# Changing a minibinder against bacterial cytochrome c

The target is a bacterial cytochrome c.

Target sequence: MARNRFKFAQVLAVALVAGSAAYFGAGYLAGQSSGPEPLDLDEQLVARGAELYTASCATCHGVNLQGVENWKKPNEDGTFNPPPQDNSGHTWHHGDPTLLDIITNGGISDDSLMPAFGDKLTDEDMAAILEFFRSYWGPTEQQFQREATIREQGAQSP

Starting binder sequence: SEERAEEFFDREMKPIIEEMLPLIKKYFEEGGFTEEEKERYEFLLAQLVILLKAMGDLKQYFQI

A model of the two together, with the target as the first chain:
């Protein structure tokens, strides 16, 4: 039922990726040009986010946002180690709505060890933490994340 | 849930595809991309690759 309504975009995406690799070469899949302009980050918000990150996140994700080794694969019990929050991880793949949902409600799967922070952090606190994350990303990661945010905000409409 | 995740990815891919298709049409009509169009196409394609990989490993993708 719901799957039938969405199959066309997924099929087209596969065809575009495969076709682009075949026609233009696999280098197009890596995709980075000399690139986007850096975001003009709010320095006060970054500083507030750094304090909040240190207090609430760094114990698990590392004081330097480096995460824990072997974060890409599940542990033997099926749980995952905390990923990096700098540009070496995959946090910048997600728009703000997804990141805020995960920070607010905790990890999505039963195998997640990420706790919920919705009763400890305000939305403004979480926005500060996200601005702090963006200060660790390059311009390409910042633009990926900004565009993901725009798409997710558009998708929140019925 | 898995249904919500699939709906999410489909909604994310649609606007990316809608921007890529005119670029592909222009490519064949005008004999190539400008440098700006090539950069934009590569960037859009990278986003699709990330989303397709994520669909193959939902648990890993959403670990933050």
């Amino acid at each position: 039922m719901a799957r039938n309504r969405f199959k066309f975009a997924q099929v087209l995406a596969v065809a575009l990726v495969a076709g682009s690799a075949a026609y233009f070469g696999a280098g197009y899949l890596a995709g980075q040009s000399s690139g986007p302009e850096p975001l003009d980050l709010d320095e006060q918000l970054v500083a507030r986010g750094a304090e909040l990150y240190t207090a609430s996140c760094a114990t698990c994700h590392g004081v330097n946002l480096q995460g824990v080794e072997n974060w890409k694969k599940p542990n033997e019990d099926g749980t995952f180690n905390p990923p990096p929050q700098d540009n070496s991880g995959h946090t910048w793949h997600h728009g703000d709505p997804t990141l805020l949902d995960i920070i607010t409600n905790g990890g999505i799967s039963d195998d997640s060890l990420m706790p919920a922070f919705g009763d400890k952090l305000t939305d403004e606190d979480m926005a500060a933490i996200l601005e702090f994350f963006r200060s660790y990303w390059g311009p390409t990661e910042q633009q990926f994340q900004r565009e993901a945010t725009i798409r997710e905000q558009g998708a929140q409409s019925p | 849930s898995e249904e919500r995740a699939e709906e999410f990815f489909d909604r994310e891919m649609k606007p990316i595809i809608e921007e890529m298709l005119p670029l592909i049409k222009k490519y064949f009509e005008e004999g190539g991309f400008t440098e700006e169009e090539k950069e934009r196409y590569e960037f859009l394609l990278a986003q699709l690759v990330i989303l397709l990989k994520a669909m193959g490993d939902l648990k890993q993708y959403f670990q933050i």

Every structure and every effect on binding described here comes from computation rather than experiment.

## Trial 1: I17Y

I17Y is predicted to leave the binder's hold looser than that of the reference, meaning the best design so far, which for now is the starting one. In the binder's first helix, I17 rests against target A9, L12, A13 and L16. Tyrosine keeps only A9 and L12, which suggests that its large ring suits this nonpolar stretch less well than a compact aliphatic side chain. I17 stays.

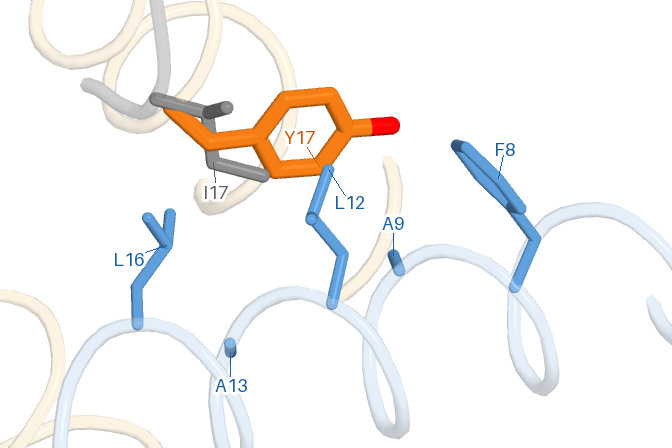
I17Y, with the old side chain in gray, the new one in orange, and target F8, A9, L12, A13 and L16 in blue. The close-ups each come from a single predicted structure, whose polar contacts are dashed; the discussion ignores those that don't recur across predictions.

## Trial 2: F8R and I50D

With F8R and I50D, affinity is expected to decrease. In the first helix, position 8 trades a faint contact with target E152 for packing against I108. In the second, I50 sits against target W92, H93 and F144, whereas aspartate only grazes W92 and H93. Placing a charge among aromatic rings is a plausible cost, though the changes are not separated. Neither is kept.

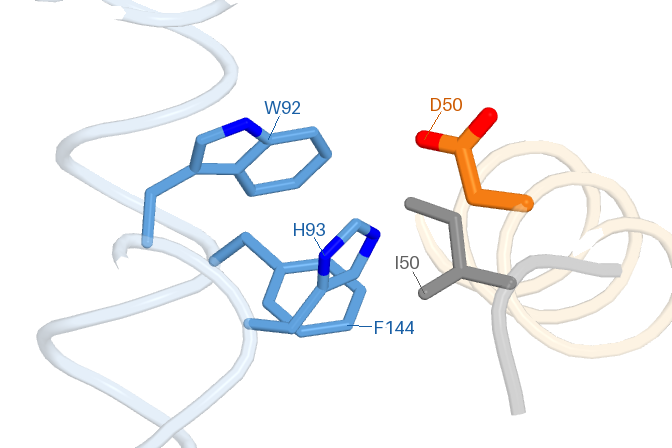
I50D beside target W92, H93 and F144.

## Trial 3: K14I and E42F

K14I and E42F on the binder: predicted binding is about level with the reference. I14 settles against target R5 and A9, and F42, in the second helix, adds target F24, L29 and Q32 to the existing Y28 contact. Meanwhile, binder K38 and Y41 lose their packing with Y28, so the gains may simply be offset. Both changes are dropped.

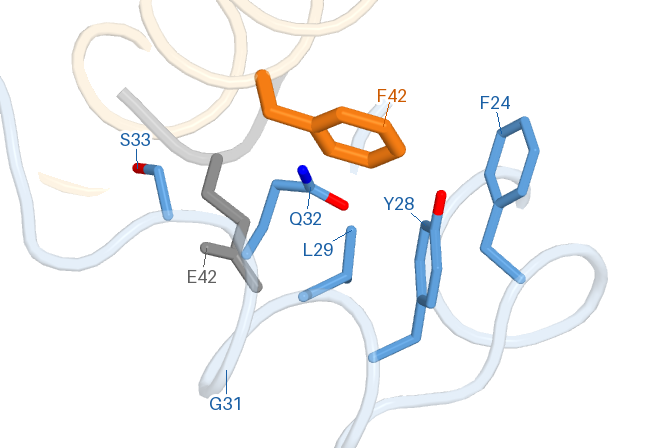
E42F with target F24, Y28, L29 and Q32.

## Trial 4: E6D and I16V

E6D and I16V loosen the predicted hold on the target. Both shorten side chains in the first helix. Position 6 goes from brushing target Q10 to brushing A2, while V16 still meets target R151 as isoleucine does. These local contacts explain little, although binder M13 and I17 also lose packing along the target's N-terminal helix. The reference stands.

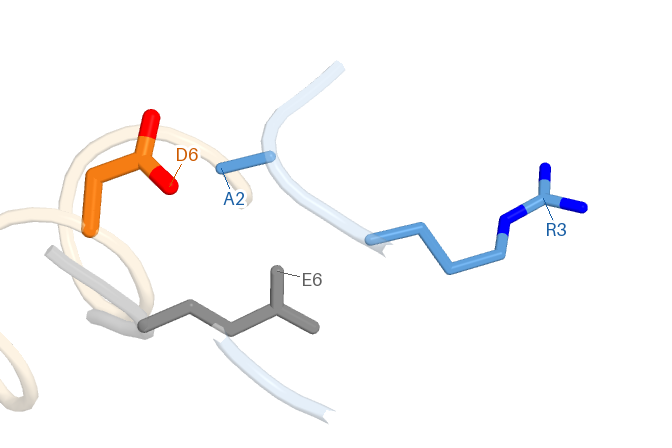
E6D near target A2 and R3.

## Trial 5: F28T and I64V

With F28T and I64V, predicted affinity falls sharply. F28, in the first helix, lies against target Y23, while threonine finds no lasting partner. At the binder's C-terminus, valine retains isoleucine's contacts with target L99 and I102 and adds T91. The lost aromatic pairing is the more obvious suspect, but the shorter terminal side chain may also contribute. Neither change goes forward.

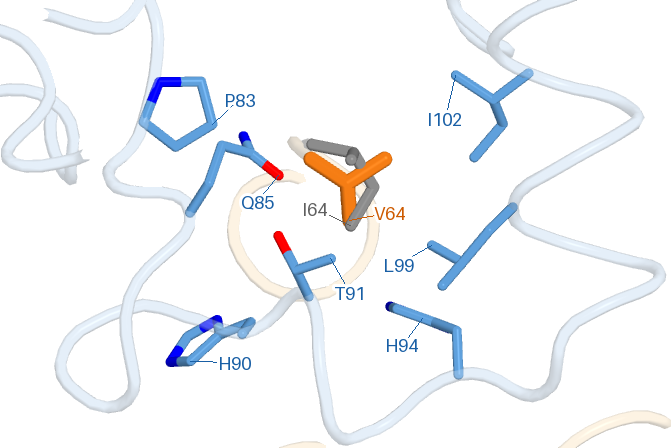
I64V among target residues including T91, H94, L99 and I102.

## Trial 6: E42Q and Q60L

E42Q and Q60L leave the modelled hold tighter than the reference's. Q42 stays against target Y28, hydrogen bonds to its backbone and reaches G31. In the third helix, L60 keeps glutamine's contacts with target K72, F80 and H90 and adds W71. Leucine plausibly suits those largely aromatic surroundings, though either change could supply the gain. Both enter the new reference.

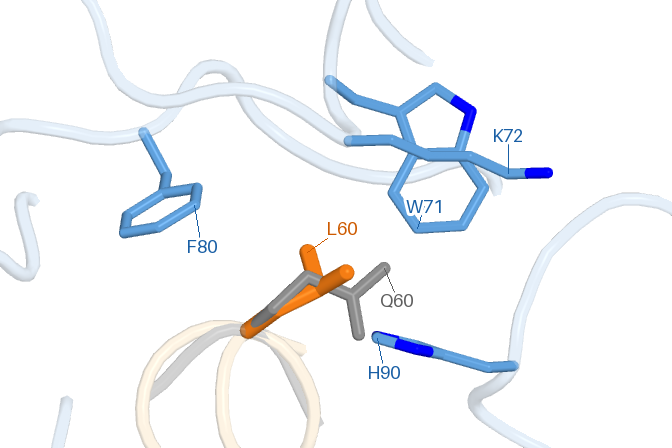
Q60L with target W71, K72, F80 and H90.

## Trial 7: E12K and Q63R

E12K and Q63R on the binder: computed binding is far below the reference. In the first helix, E12 has a salt bridge and a backbone hydrogen bond to target R151, which lysine exchanges for a salt bridge to E152. In the binder's tail, R63 adds a hydrogen bond to target S109 and a salt bridge to D111. These attractive-looking pairs apparently fail to repay the losses, which include packing by binder F8, M13 and I17. Both changes are discarded.

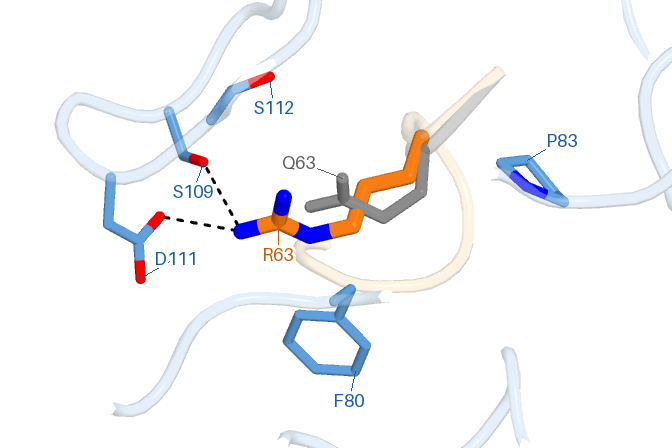
Q63R near target F80, S109 and D111.

## Trial 8: I50M

With I50M, affinity is predicted to decrease. Methionine remains against target H93 and F144 but loses W92. Since it is also hydrophobic, the likely issue is shape: a flexible, unbranched chain may fill this aromatic patch less snugly than isoleucine. I50 is retained.

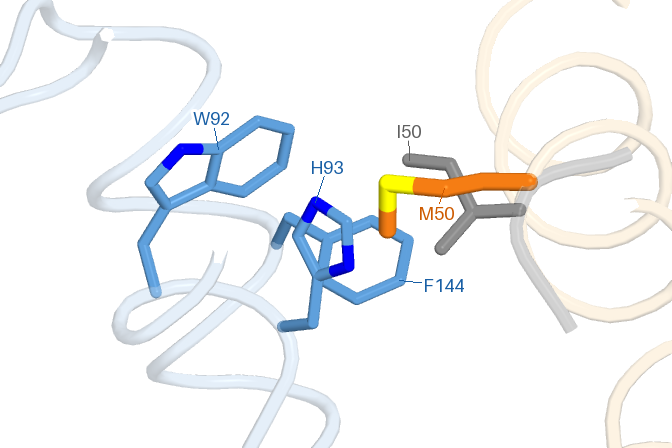
I50M beside target W92, H93 and F144.

## Trial 9: E12A and L60D

E12A and L60D on the binder: predicted binding is down steeply. A12 gives up the salt bridge and backbone hydrogen bond to target R151. D60 keeps target K72 and F80 but loses W71 and H90, consistent with a short, charged side chain being a poor partner for those rings. Either loss could dominate, and neither change is kept.

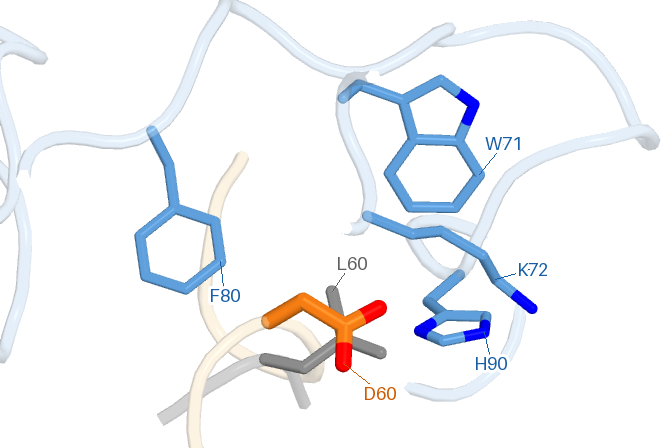
L60D with target W71, K72, F80 and H90.

## Trial 10: Y41F

Y41F leaves the predicted hold about as it was. Removing this hydroxyl from the second helix removes a hydrogen bond to target S20, while the ring still leans on target Y28. That bond may be worth little, or gains elsewhere, such as binder L45 meeting Y28, may compensate. The reference keeps Y41.

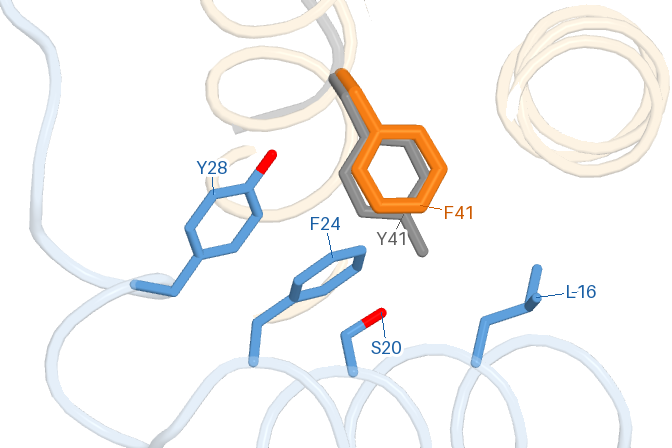
Y41F near target L16, S20, F24 and Y28.

## Trial 11: M13N and Q63R

With M13N and Q63R, expected affinity drops a long way. Binder M13 lies against target A9 and Q10, which the shorter, polar asparagine only skims. R63 again bonds to target S109 and D111. Lost packing at position 13 could explain the result, but both pairings containing R63 fare badly, so the arginine remains a suspect too. Neither is adopted.

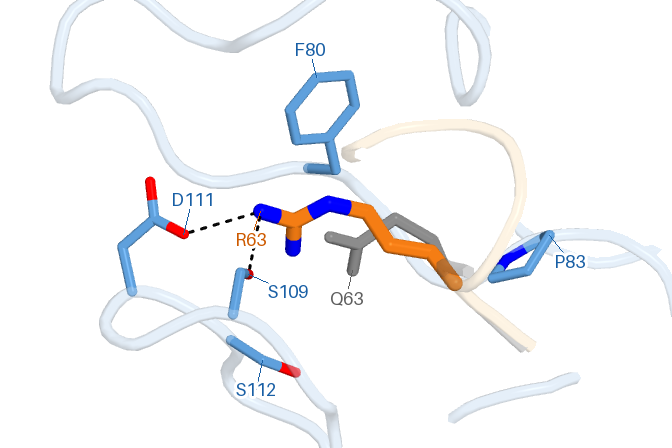
Q63R with target F80, P83, S109, D111 and S112.

## Trial 12: L45E

L45E on the binder: modelled binding is roughly flat. L45, in the second helix, contacts target V17, S20 and L29, and glutamate hardly engages them. One might expect a penalty, but binder K38 and Q42 form new hydrogen bonds to the target backbone at Y28 and L29, and this rearrangement may cushion the loss. L45 stays.

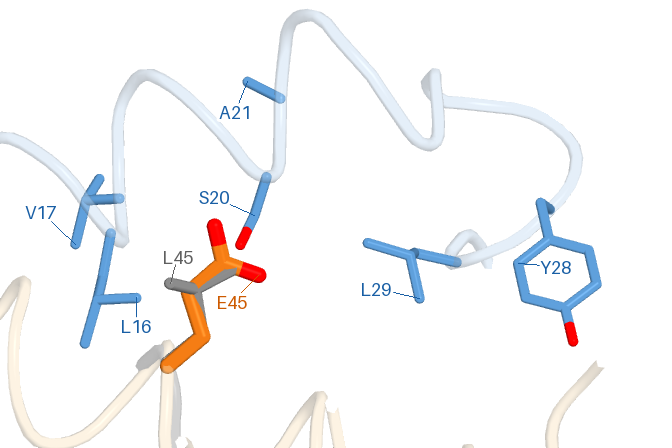
L45E near target V17, S20, A21 and L29.

## Trial 13: K14E and I50L

K14E and I50L leave the computed hold looser. Binder K14 only grazes target A9, and glutamate has no stable contact at all. L50 meets target W92, H93 and F144 just as isoleucine does, so the contacts do not explain the decline. Altered branching at 50 or the charge reversal at 14 could be responsible. Both are set aside.

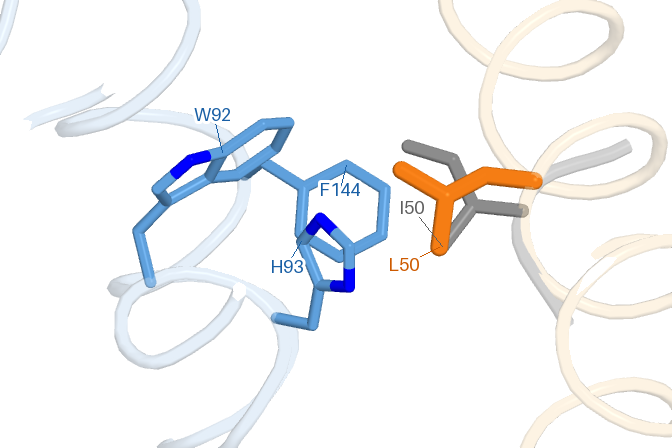
I50L beside target W92, H93 and F144.

## Trial 14: L48Y

With L48Y, affinity is expected to stay about the same. This second-helix position keeps target A13 and swaps L16 for V17, while the binder's first helix gains some contacts and sheds others. There seems to be room for a ring here, but no net reward. The reference is unchanged.

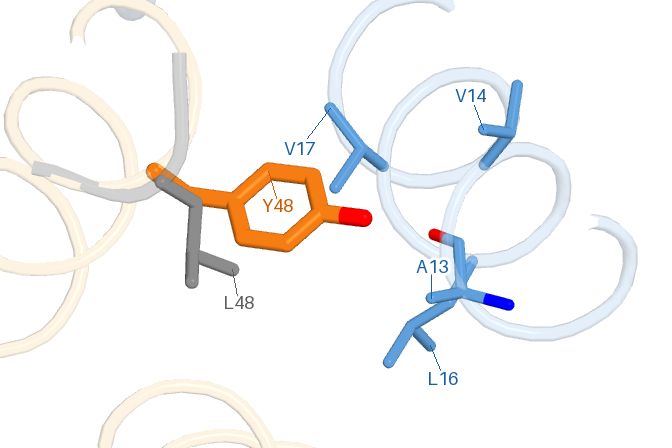
L48Y with target A13, V14, L16 and V17.

## Trial 15: I50A

I50A on the binder: predicted binding is down by a wide margin. Alanine still touches target F144 but cannot reach W92 or H93. With no accompanying change, this is direct evidence that the predictions depend on the side chain at 50, probably because it fills the space against those rings. I50 remains.

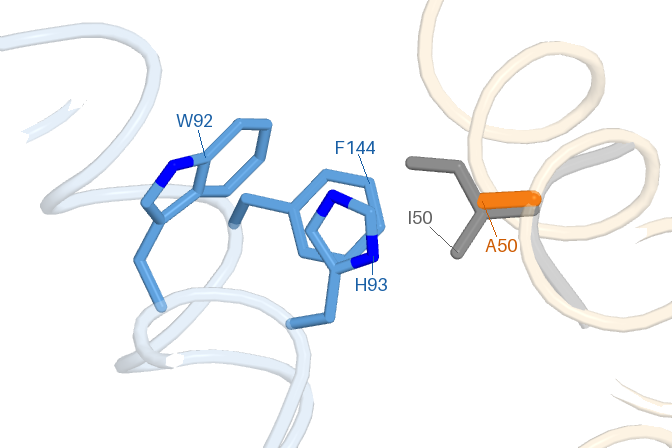
I50A beside target W92, H93 and F144.

## Trial 16: A46F

A46F tightens the predicted hold on the target. A46, a helical turn from binder I50, scarcely reaches target F144. Phenylalanine spans target Q32, W92, T140 and F144, although I50 gives up its own W92 contact. The ring appears to fill unused space beside the aromatic patch. F46 joins the reference.

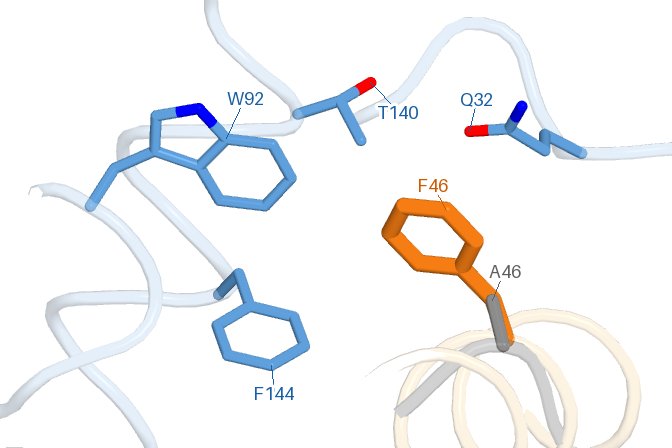
A46F with target Q32, W92, T140 and F144.

## Trial 17: F46N and I50L

With F46N and I50L, computed affinity decreases greatly. N46 loses all of the ring's packing and merely brushes target L29. L50 keeps target H93 and F144 and picks up W92. Losing the phenylalanine probably matters, given its benefit in trial 16, but leucine's share cannot be separated. The reference keeps F46 and I50.

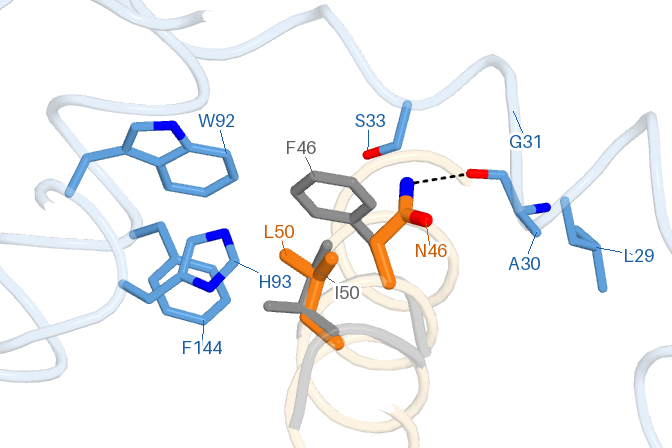
F46N and I50L with target L29, W92, H93 and F144.

## Trial 18: R11M and L48Q

R11M and L48Q on the binder: predicted binding is essentially flat. In the first helix, M11 keeps target A155 and adds packing against E152. Q48 makes only glancing contact where leucine lies against target A13, L16 and V17. A gain and a loss may cancel, or both changes may matter little. Neither is carried forward.

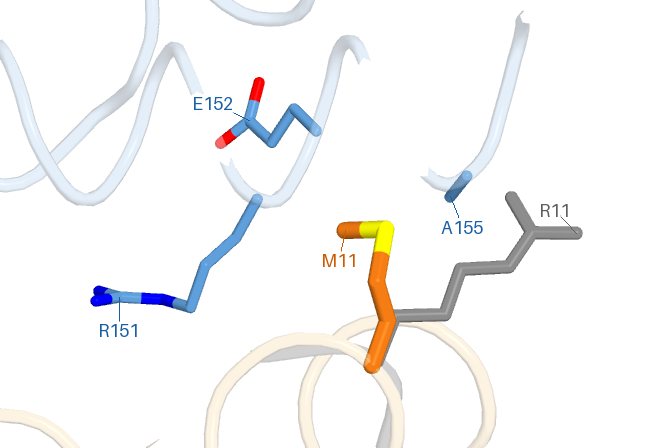
R11M near target R151, E152 and A155.

## Trial 19: R11L and E12N

R11L and E12N leave the modelled hold tighter than the reference's. Position 11 shifts its packing from target A155 to E152. N12 preserves the backbone hydrogen bond to target R151, giving up the salt bridge but also removing a negative charge close to E152. Relief of that repulsion may help, provided the backbone bond survives, which it does not with lysine or alanine at 12. Neither change is tested alone, and both are kept.

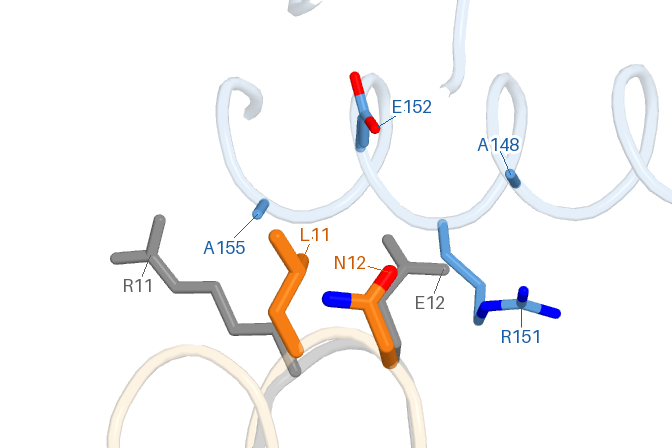
R11L and E12N with target A148, R151, E152 and A155.

## The final design and what the target wants

The best design overall comes from trial 19 and carries R11L, E12N, E42Q, A46F and Q60L. It is predicted to bind far better than the start, with a confidently modelled interface.

Final binder sequence: SEERAEEFFDLNMKPIIEEMLPLIKKYFEEGGFTEEEKERYQFLLFQLVILLKAMGDLKLYFQI

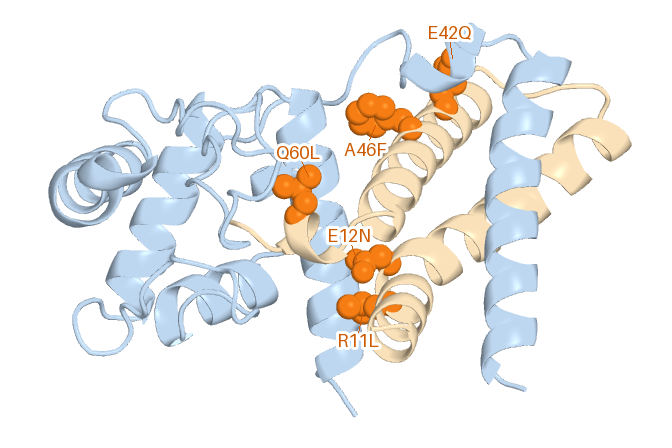
The final complex, with the target in pale blue, the binder in pale orange and the side chains that differ from the start as orange spheres.

The predictions most clearly favor well-fitted hydrophobic side chains against target W92, H93 and F144. Single changes support phenylalanine at binder position 46 and isoleucine at 50. Every design that replaces I50 fares worse, even with another hydrophobic residue.

Paired changes give less direct support to leucine at 60, against target W71, K72, F80 and H90, and glutamine at 42, beside target Y28. Near target R151 and E152, they favor the neutral binder pair L11 and N12, with its backbone hydrogen bond intact. Along the target's N-terminal helix, the predictions prefer isoleucine to tyrosine at binder position 17, and paired results argue for keeping binder M13 and F28, as well as Q63 and I64 in the tail. Binder positions 41, 45 and 48 tolerate the substitutions tried.

The predictions argue against shrinking the hydrophobic anchors or putting aspartate against the aromatic patches. They also give little reason to chase salt bridges: designs that pair R63 with target D111 fare much worse, while the best design does without the original bridge to target R151.